A flat β-sheet poses an awkward chemical problem for a binder, which has to cover exposed hydrophobic side chains while satisfying the charged and polar groups between them. The site on this Leviviricetes coat protein was such a surface, with valines and leucines scattered among arginines, serines and threonines. No binder described here was made or assayed, so all structures and binding effects are predictions.

Target sequence: MLTDPQSITINGSAISLPRVSVGDLTATYQSADGSTAIRISHTASGRERSLVRLDQNKIGADPFLSTVSKTYLESIYLVIDRPLNGAGFTDTETSQAIAGFLAYCSVAGFADKVIGFQS

Starting minibinder sequence: SGYVSAEETEEAIVRYYELQNEFLALMAKAEPDAEAARLKKEQRALLDEYFDLRDEVAFNPDHLMTREQYERQLEINRRVRDLVERAAAKLQ

The predicted pose of the binder on its target:
């Protein structure tokens, strides 16, 4: 079980994420104001699948009606999709691949290119 | 059954957060008594139902809700609105 609370740092600001729910193969960690959440969930039906999802919501101005506020949503997903029972890839091989993939996504300028629809 | 539109999917999720955040704001002002504890426990159960639904939707084409999932989201939203009304009544 992950520690309680969790924390995520975004743009240099640490956000505390207390555990707000726990299910059989699930846990949700959400900031006190509800603006930031991490959901971790797993299934093992035919394949082992794990989802780590960052969800954020915020109030901002409507771009066309500056006196109107709207709630906006953003989600960022990591999906780990493996054969059952460690077939093909050891846990170490998968762990190394996760680390490599996240380091790749973290290279300076990469996120801006993706947001700007570069492939 | 088919999928609802991207606009309908987004609107239902946005509505959930509007209601959740209103509830959290009201409960930050409320006396921490047994009623407040019951309301918070109910809200956390609905939050878990919401995230279970979002887990399912995450694997749908274009992240669209099916009609059935959309109706589940609307029901979750209705139940959170009931909590908001009860929290507001508690503060009166």
């Amino acid at each position: 079980m992950l520690t309680d609370p969790q924390s995520i740092t975004i743009n240099g600001s640490a956000i505390s994420l207390p555990r707000v729910s726990v299910g059989d193969l699930t846990a949700t960690y959400q900031s006190a104001d509800g603006s930031t959440a991490i959901r971790i969930s797993h299934t093992a039906s035919g394949r082992e699948r794990s989802l780590v999802r960052l969800d954020q919501n915020k109030i901002g101005a409507d771009p066309f009606l500056s006196t109107v506020s709207k709630t906006y949503l953003e989600s960022i997903y990591l999906v780990i999709d493996r054969p059952l029972n460690g077939a093909g890839f050891t846990d170490t091989e998968t762990s190394q691949a996760i680390a490599g993939f996240l380091a790749y996504c973290s290279v300076a300028g990469f996120a801006d290119k993706v947001i700007g629809f570069q492939s | 059954s088919g999928y609802v539109s991207a606009e309908e999917t987004e609107e239902a999720i946005v509505r959930y957060y509007e209601l959740q955040n209103e509830f959290l704001a009201l409960m930050a002002k409320a006396e921490p008594d047994a009623e407040a504890a019951r309301l918070k426990k109910e809200q956390r159960a609905l939050l878990d139902e919401y995230f279970d639904l979002r887990d399912e939707v995450a694997f749908n084409p274009d992240h669209l809700m099916t009609r059935e999932q959309y109706e589940r989201q609307l029901e979750i939203n209705r139940r959170v609105r009931d909590l908001v009304e009860r929290a507001a009544a508690k503060l009166q």

The 92-residue binder laid two helices across the sheet. Helix 1 ran past the target's Leu73, Asn57 and Gln30, while helix 2 stretched from its Val20, over Arg39 and Arg53, to Tyr77 and Val79. Each mutant carried one substitution and was compared with the template, the best design up to that point. Substitutions always refer to the binder.

The first mutant, p.Leu24Tyr, replaced a helix 1 leucine that only grazed the target's Gln30 and the loop from Ala32 to Gly34. It came out level with the template in the prediction and was not kept. The tyrosine hydrogen-bonded to Gln30 and lay against Gln30 and Gly34, but these contacts brought no evident advantage.

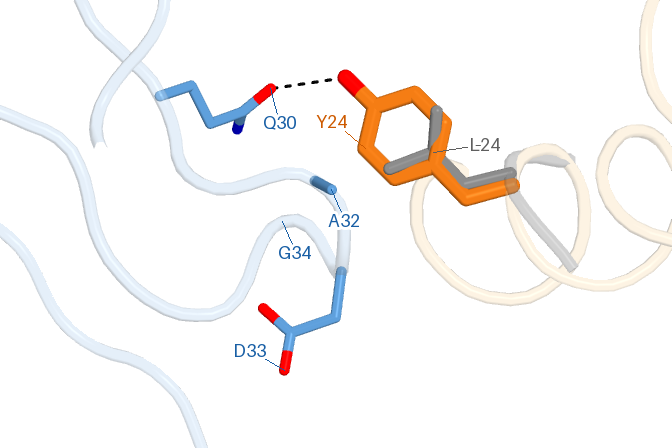
The p.Leu24Tyr site beside target Gln30, Ala32, Asp33 and Gly34, with the old side chain gray, the new one orange and target residues blue. Here and below, any dashes link polar atoms that lie close in one sampled model; the discussion ignores those that don't recur across predictions.

In helix 2, p.Asp55Leu removed a carboxylate that formed salt bridges with the target's Arg39 and Arg53 and a hydrogen bond with Ser41. The mutant fell far behind in the prediction. No reliable binding arrangement emerged, so its contacts could not be read. Leucine is close to aspartate in size, which suggested that the missing charge and hydrogen bonding were responsible.

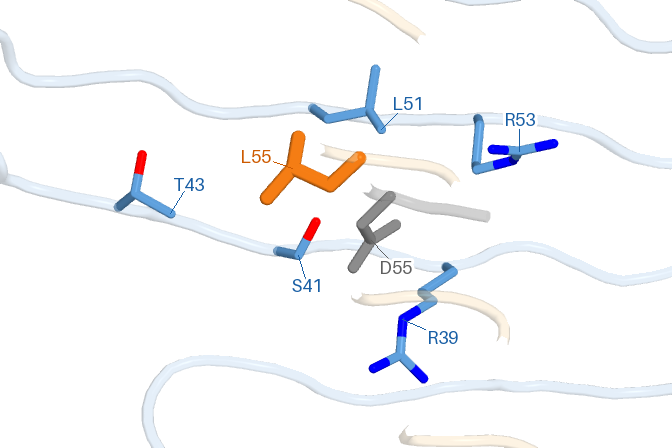
The p.Asp55Leu site with target Arg39, Ser41, Thr43, Leu51 and Arg53.

One turn along, p.Ala58Val enlarged a small side chain resting on the target's Tyr77. This came out ahead in the prediction and became the template. Valine met the same tyrosine, and its extra methyl groups probably filled the space against the ring more completely.

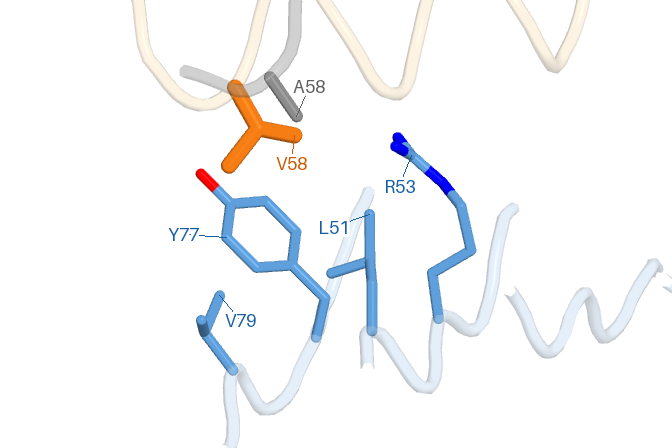
The p.Ala58Val site with target Leu51, Arg53, Tyr77 and Val79.

Next door, p.Phe59Leu took away a ring that lay against the target's Arg49 and Val79. The prediction put this mutant behind. Leucine lost Val79 and only brushed Arg49, so it seemed too small to span the gap, although it was still hydrophobic.

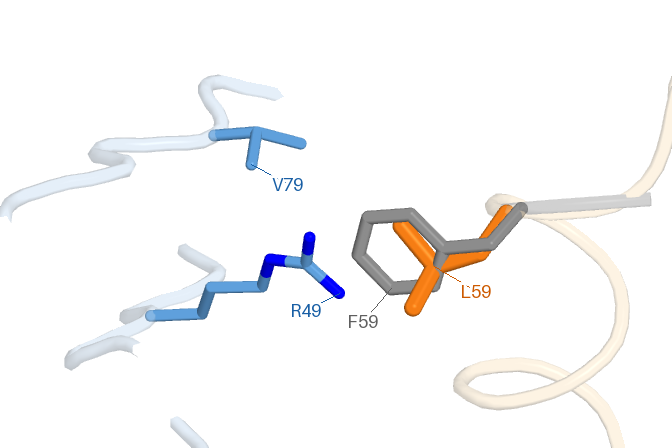
The p.Phe59Leu site with target Arg49 and Val79.

The substitution p.Arg54Asn altered a helix 2 arginine in mixed surroundings: it paired with the target's Asp55 and hydrogen-bonded to Ser75, yet sat near the like charge of Arg53. Mutant and template were about even in the prediction, and the arginine stayed. Asparagine traded those interactions for a backbone hydrogen bond with Arg53, while the binder's Val14 lost touch with target Thr71. Relief of the repulsion may have offset the lost bonds.

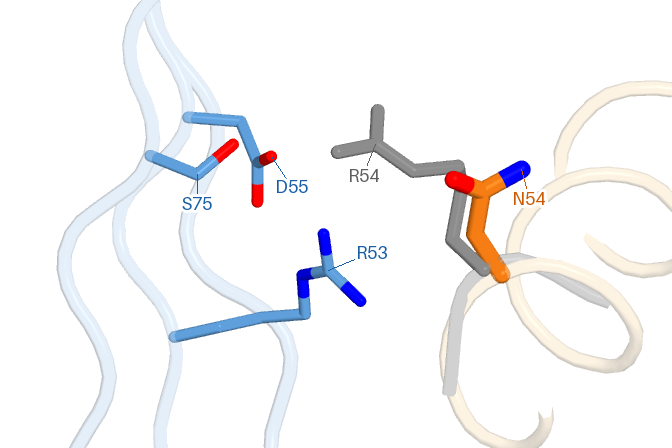
The p.Arg54Asn site with target Arg53, Asp55 and Ser75.

With p.Asp55Glu, the binder's acid that engaged target Arg39, Arg53, Ser41 and Leu51 grew by one methylene. It came out far behind in the prediction. Glutamate kept Arg39, Ser41 and Leu51 but no longer bridged to Arg53, and the binder's Phe51 lost contact with the target's Asp55. Charge alone was apparently insufficient, since the carboxylate also had to sit where it could reach both arginines.

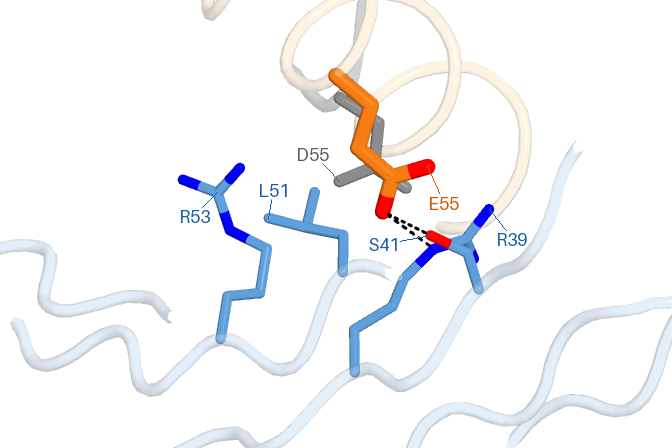
The p.Asp55Glu site with target Arg39, Ser41, Leu51 and Arg53.

Earlier in helix 2, p.Arg44Tyr exchanged an arginine lying on the target's Val20 for an aromatic residue. The mutant moved ahead in the prediction and took over as template. Tyrosine covered the same valine, although the binder's Tyr17 slipped off target Leu73. A broad, uncharged ring plausibly made a better lid for an exposed valine than a flexible, charged chain did.

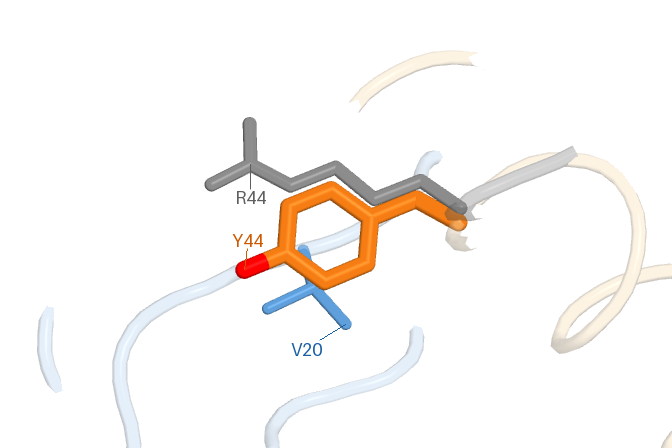
The p.Arg44Tyr site with target Val20.

On this background p.Arg54Asn was tried again, removing the arginine's bonds to target Asp55 and Ser75 and its close approach to Arg53. The prediction scarcely separated it from the template, which was retained. The backbone hydrogen bond with Arg53 reappeared, and the binder's Tyr17, Leu47 and Asp48 picked up contacts with target Leu73, Gln30 and Ser21, respectively. Arginine's attractions and repulsion again seemed to cancel.

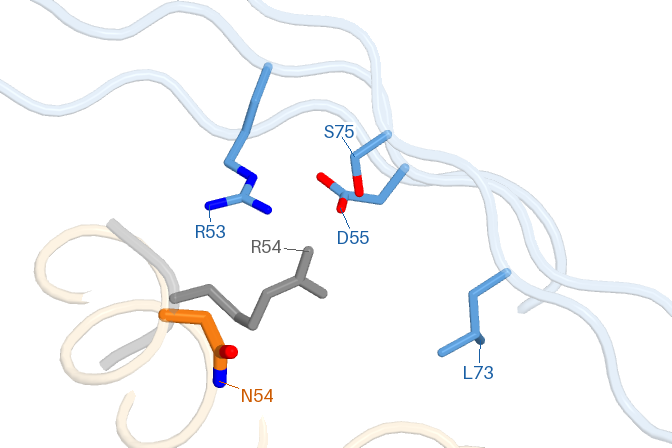
The p.Arg54Asn site with target Arg53, Asp55, Leu73 and Ser75.

In helix 1, p.Ile13Leu moved the branch point of a side chain touching the target's Leu73. It came out ahead in the prediction and joined Val58 and Tyr44 in the template. Leucine kept that contact, and the binder's Tyr17 settled back onto Leu73. Its shape may have fitted better, and leucine also favors a helix more than β-branched isoleucine does.

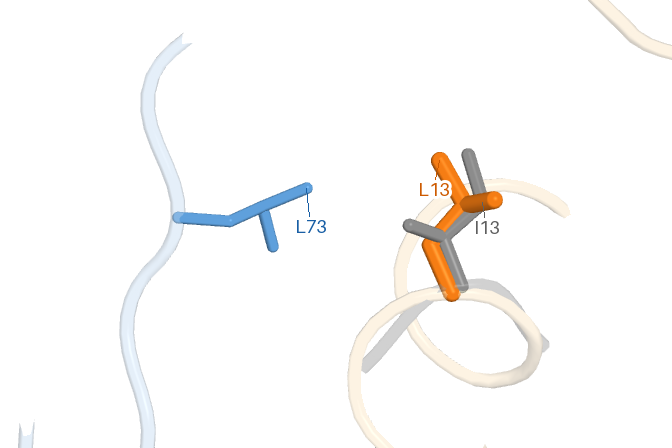
The p.Ile13Leu site with target Leu73.

The substitution p.Tyr44Ile put an aliphatic side chain in place of the ring over target Val20. This left the mutant behind in the prediction. Isoleucine still touched the valine, and the binder's Asp48 gained a hydrogen bond to target Ser21, but its Phe51 came away from target Arg53. Hydrophobicity alone did not seem to account for tyrosine's advantage, and the breadth of the ring probably mattered.

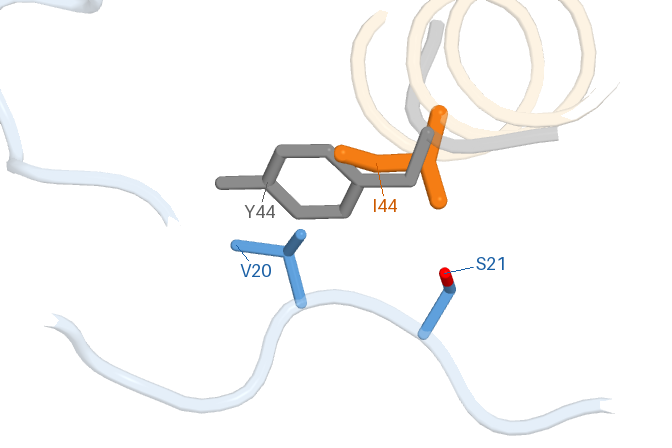
The p.Tyr44Ile site with target Val20 and Ser21.

An aromatic ring was introduced by p.Asp55Phe, where the aspartate had linked target Arg39, Arg53 and Ser41 and touched Leu51. In the prediction it trailed the template. Phenylalanine spread over the target's Ser41, His42, Thr43, Arg49 and Leu51. Contacts shifted elsewhere too, with the binder's Tyr17 gaining target Asp55 and its Leu13 losing target Leu73. The added packing apparently could not repay the lost salt bridges.

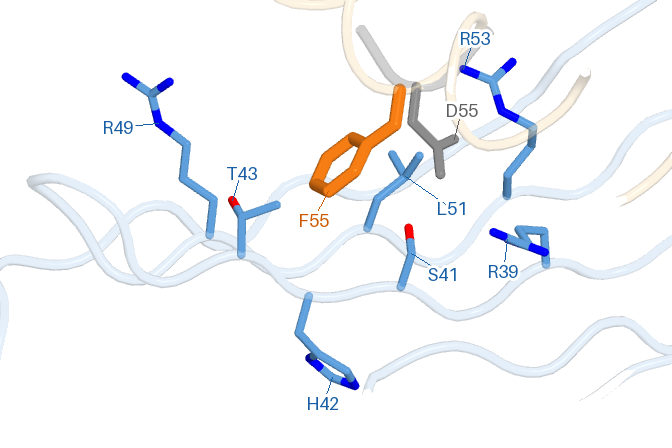
The p.Asp55Phe site with target Arg39, Ser41, His42, Thr43, Arg49, Leu51 and Arg53.

The p.Asp55Leu substitution was then repeated on the current template, again removing the partner of target Arg39, Arg53 and Ser41. It landed far behind in the prediction. This time the leucine could be placed, against the target's Leu51 and Tyr77. The binder's Asp48 found new hydrogen bonds, but its Phe59 left target Arg49 and Val79, and its Leu13 left Leu73. Losing the polar anchor seemed to unsettle distant parts of the interface.

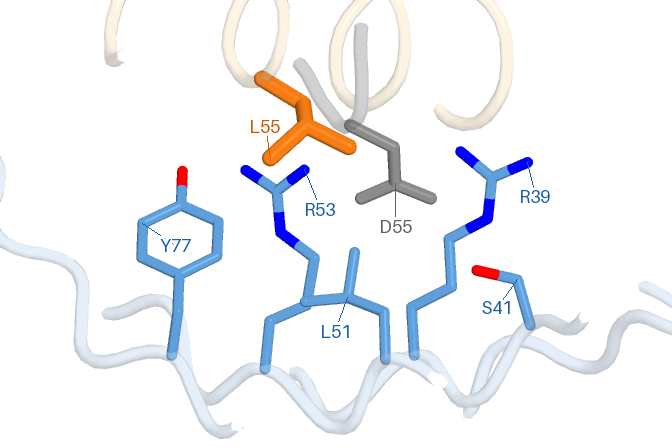
The p.Asp55Leu site with target Arg39, Ser41, Leu51, Arg53 and Tyr77.

At the center of helix 2, p.Phe51Leu shrank a residue that covered the target's Thr28, Ala37, Arg39, Arg53 and Asp55. The mutant came out far behind in the prediction. Leucine reached only Arg39, and the binder's Leu13 lost target Leu73, despite some new contacts elsewhere. The flat ring had probably supplied both broad coverage and a good surface for the arginines to lie against.

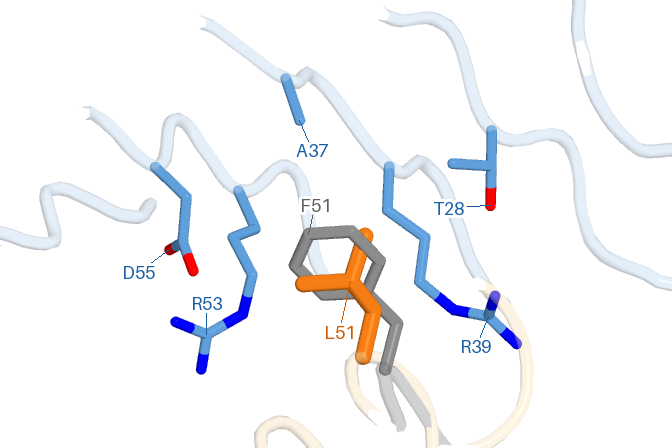
The p.Phe51Leu site with target Thr28, Ala37, Arg39, Arg53 and Asp55.

Back in helix 1, p.Gln20Lys placed a charge where glutamine hydrogen-bonded to the target's Gln30 and the backbone of Gly34. The prediction placed it behind the template. Lysine preserved both bonds, though the binder's Val14 lost target Thr71. The contacts explained little, but a charged amine may have cost more to shield from water than a neutral amide.

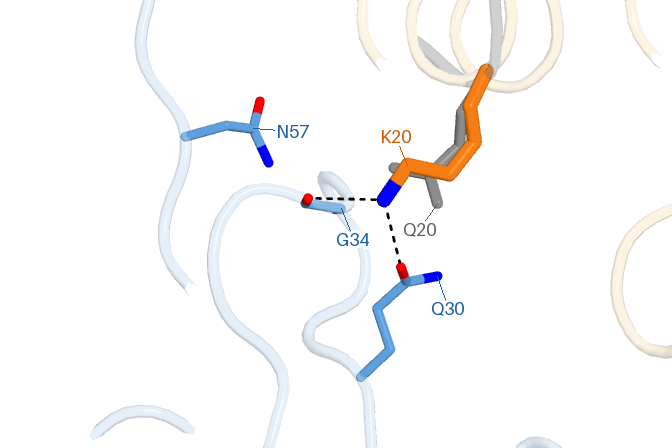
The p.Gln20Lys site with target Gln30, Gly34 and Asn57.

Another p.Asp55Glu mutant lengthened the acid facing target Arg39, Arg53, Ser41 and Leu51, now with Leu13 and Tyr44 in the binder. It came out behind in the prediction, though less severely than before. Glutamate again held Arg39 and Ser41 while missing Arg53. The binder's Tyr17 and Glu18 gained contacts, and its Phe59 lost target Arg49. Every replacement at this position that could be placed lacked the Arg53 salt bridge, making that a likely common cause.

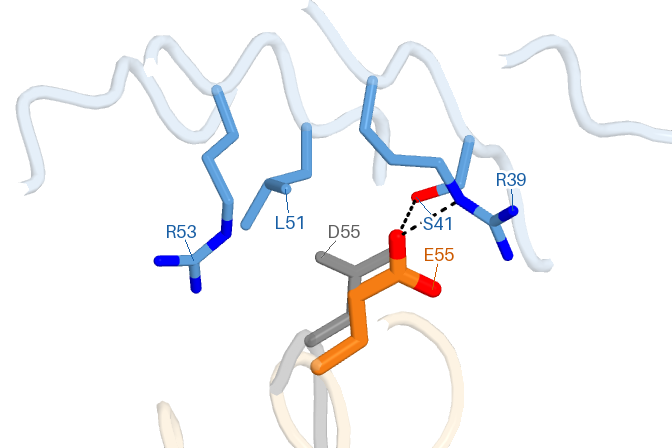
The p.Asp55Glu site with target Arg39, Ser41, Leu51 and Arg53.

In p.Asp48Trp, a large ring replaced another helix 2 aspartate paired with the target's Arg39. This mutant dropped far behind in the prediction. Tryptophan lay across the target's Ser21, Val22, Gly23 and Thr26 and made a backbone hydrogen bond with Arg39, but the salt bridge was gone. Touching more surface was presumably a poor exchange for balancing the arginine's charge, and the bulk may also have been hard to accommodate.

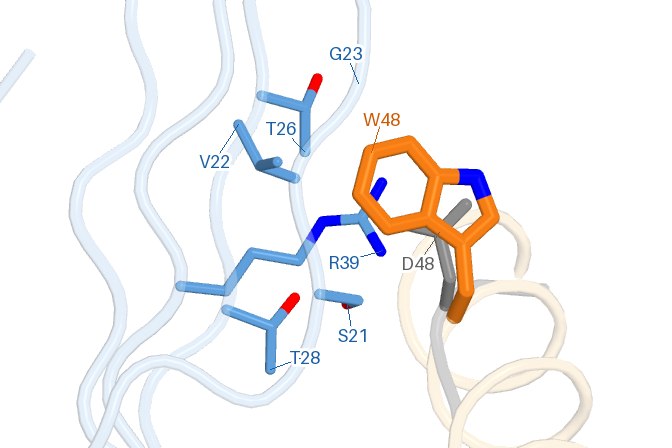
The p.Asp48Trp site with target Ser21, Val22, Gly23, Thr26, Thr28 and Arg39.

The substitution p.Glu18His changed a helix 1 residue that merely skimmed the target's Thr71. The prediction put it far behind. Histidine was just as peripheral, while the binder's Leu13 lost target Leu73 and its Tyr17 and Arg54 gained contacts with target Asp55 and Arg53, respectively. These shifts offered no convincing explanation for so large an effect.

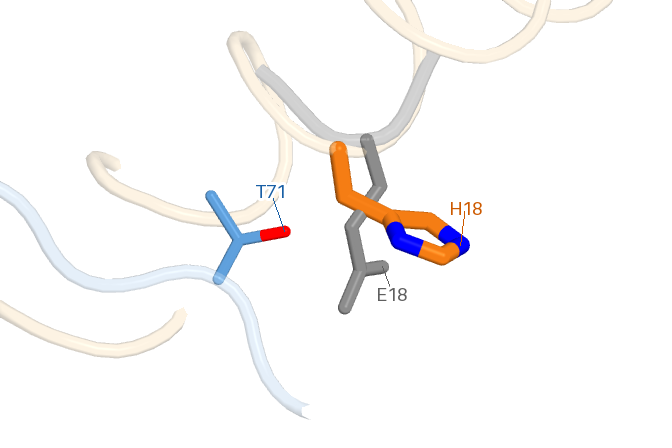
The p.Glu18His site with target Thr71.

The p.Leu24Tyr substitution returned on the current template, where the leucine still made only glancing contact with target Ala32, Asp33 and Gly34. It came out ahead in the prediction and was kept. As before, tyrosine hydrogen-bonded to the target's Gln30 and rested on Gln30 and Gly34. The same contacts had earlier brought no gain, so their value may have depended on how the intervening substitutions seated the helices.

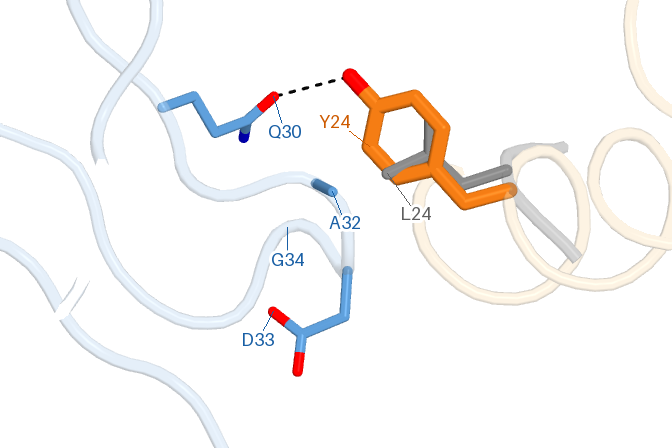
The p.Leu24Tyr site with target Gln30, Ala32, Asp33 and Gly34.

That mutant was the best design overall, combining p.Ile13Leu, p.Leu24Tyr, p.Arg44Tyr and p.Ala58Val. It came out far ahead of the starting binder in the prediction, with a confidently modelled interface.

Final sequence: SGYVSAEETEEALVRYYELQNEFYALMAKAEPDAEAARLKKEQYALLDEYFDLRDEVVFNPDHLMTREQYERQLEINRRVRDLVERAAAKLQ

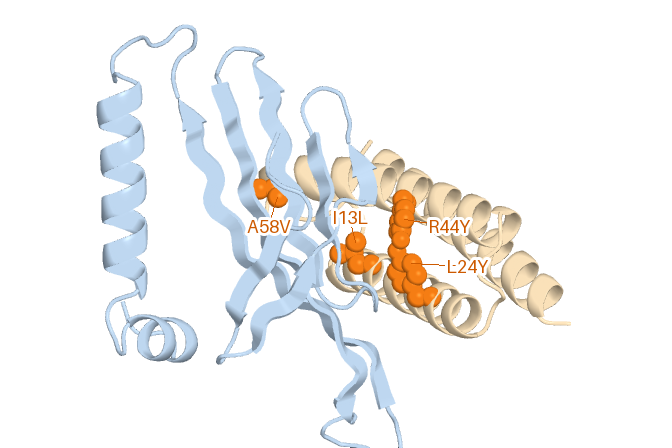
The whole final complex, with the target pale blue, the binder pale orange and the side chains that differ from the start as orange spheres.

For this target, the predictions favored a precisely fitted core of acids and an aromatic ring over Arg39 and Arg53. Binder position 55 needed aspartate, short enough to bridge both arginines while bonding to Ser41. Position 48 did best as an acid beside Arg39, and position 51 as a phenylalanine lying across the sheet. The binder's Asp52 also paired with Arg39, and its Tyr17 and Asn21 met target Asn57, but these were never varied. Position 54 accepted arginine or asparagine about equally.

Around that core, the predictions favored fuller packing by uncharged side chains: Leu13 on the target's Leu73, Tyr44 on Val20, Val58 on Tyr77, and Phe59 on Arg49 and Val79. Near the target's Gln30 and Gly34, they preferred neutral Gln20 and, once the other substitutions were present, Tyr24. They argued against lengthening the binder's Asp55, trading its salt bridges or that of Asp48 for hydrophobic bulk, shrinking the rings at 44, 51 and 59, placing lysine at 20, or assuming that a peripheral residue such as Glu18 was free to change.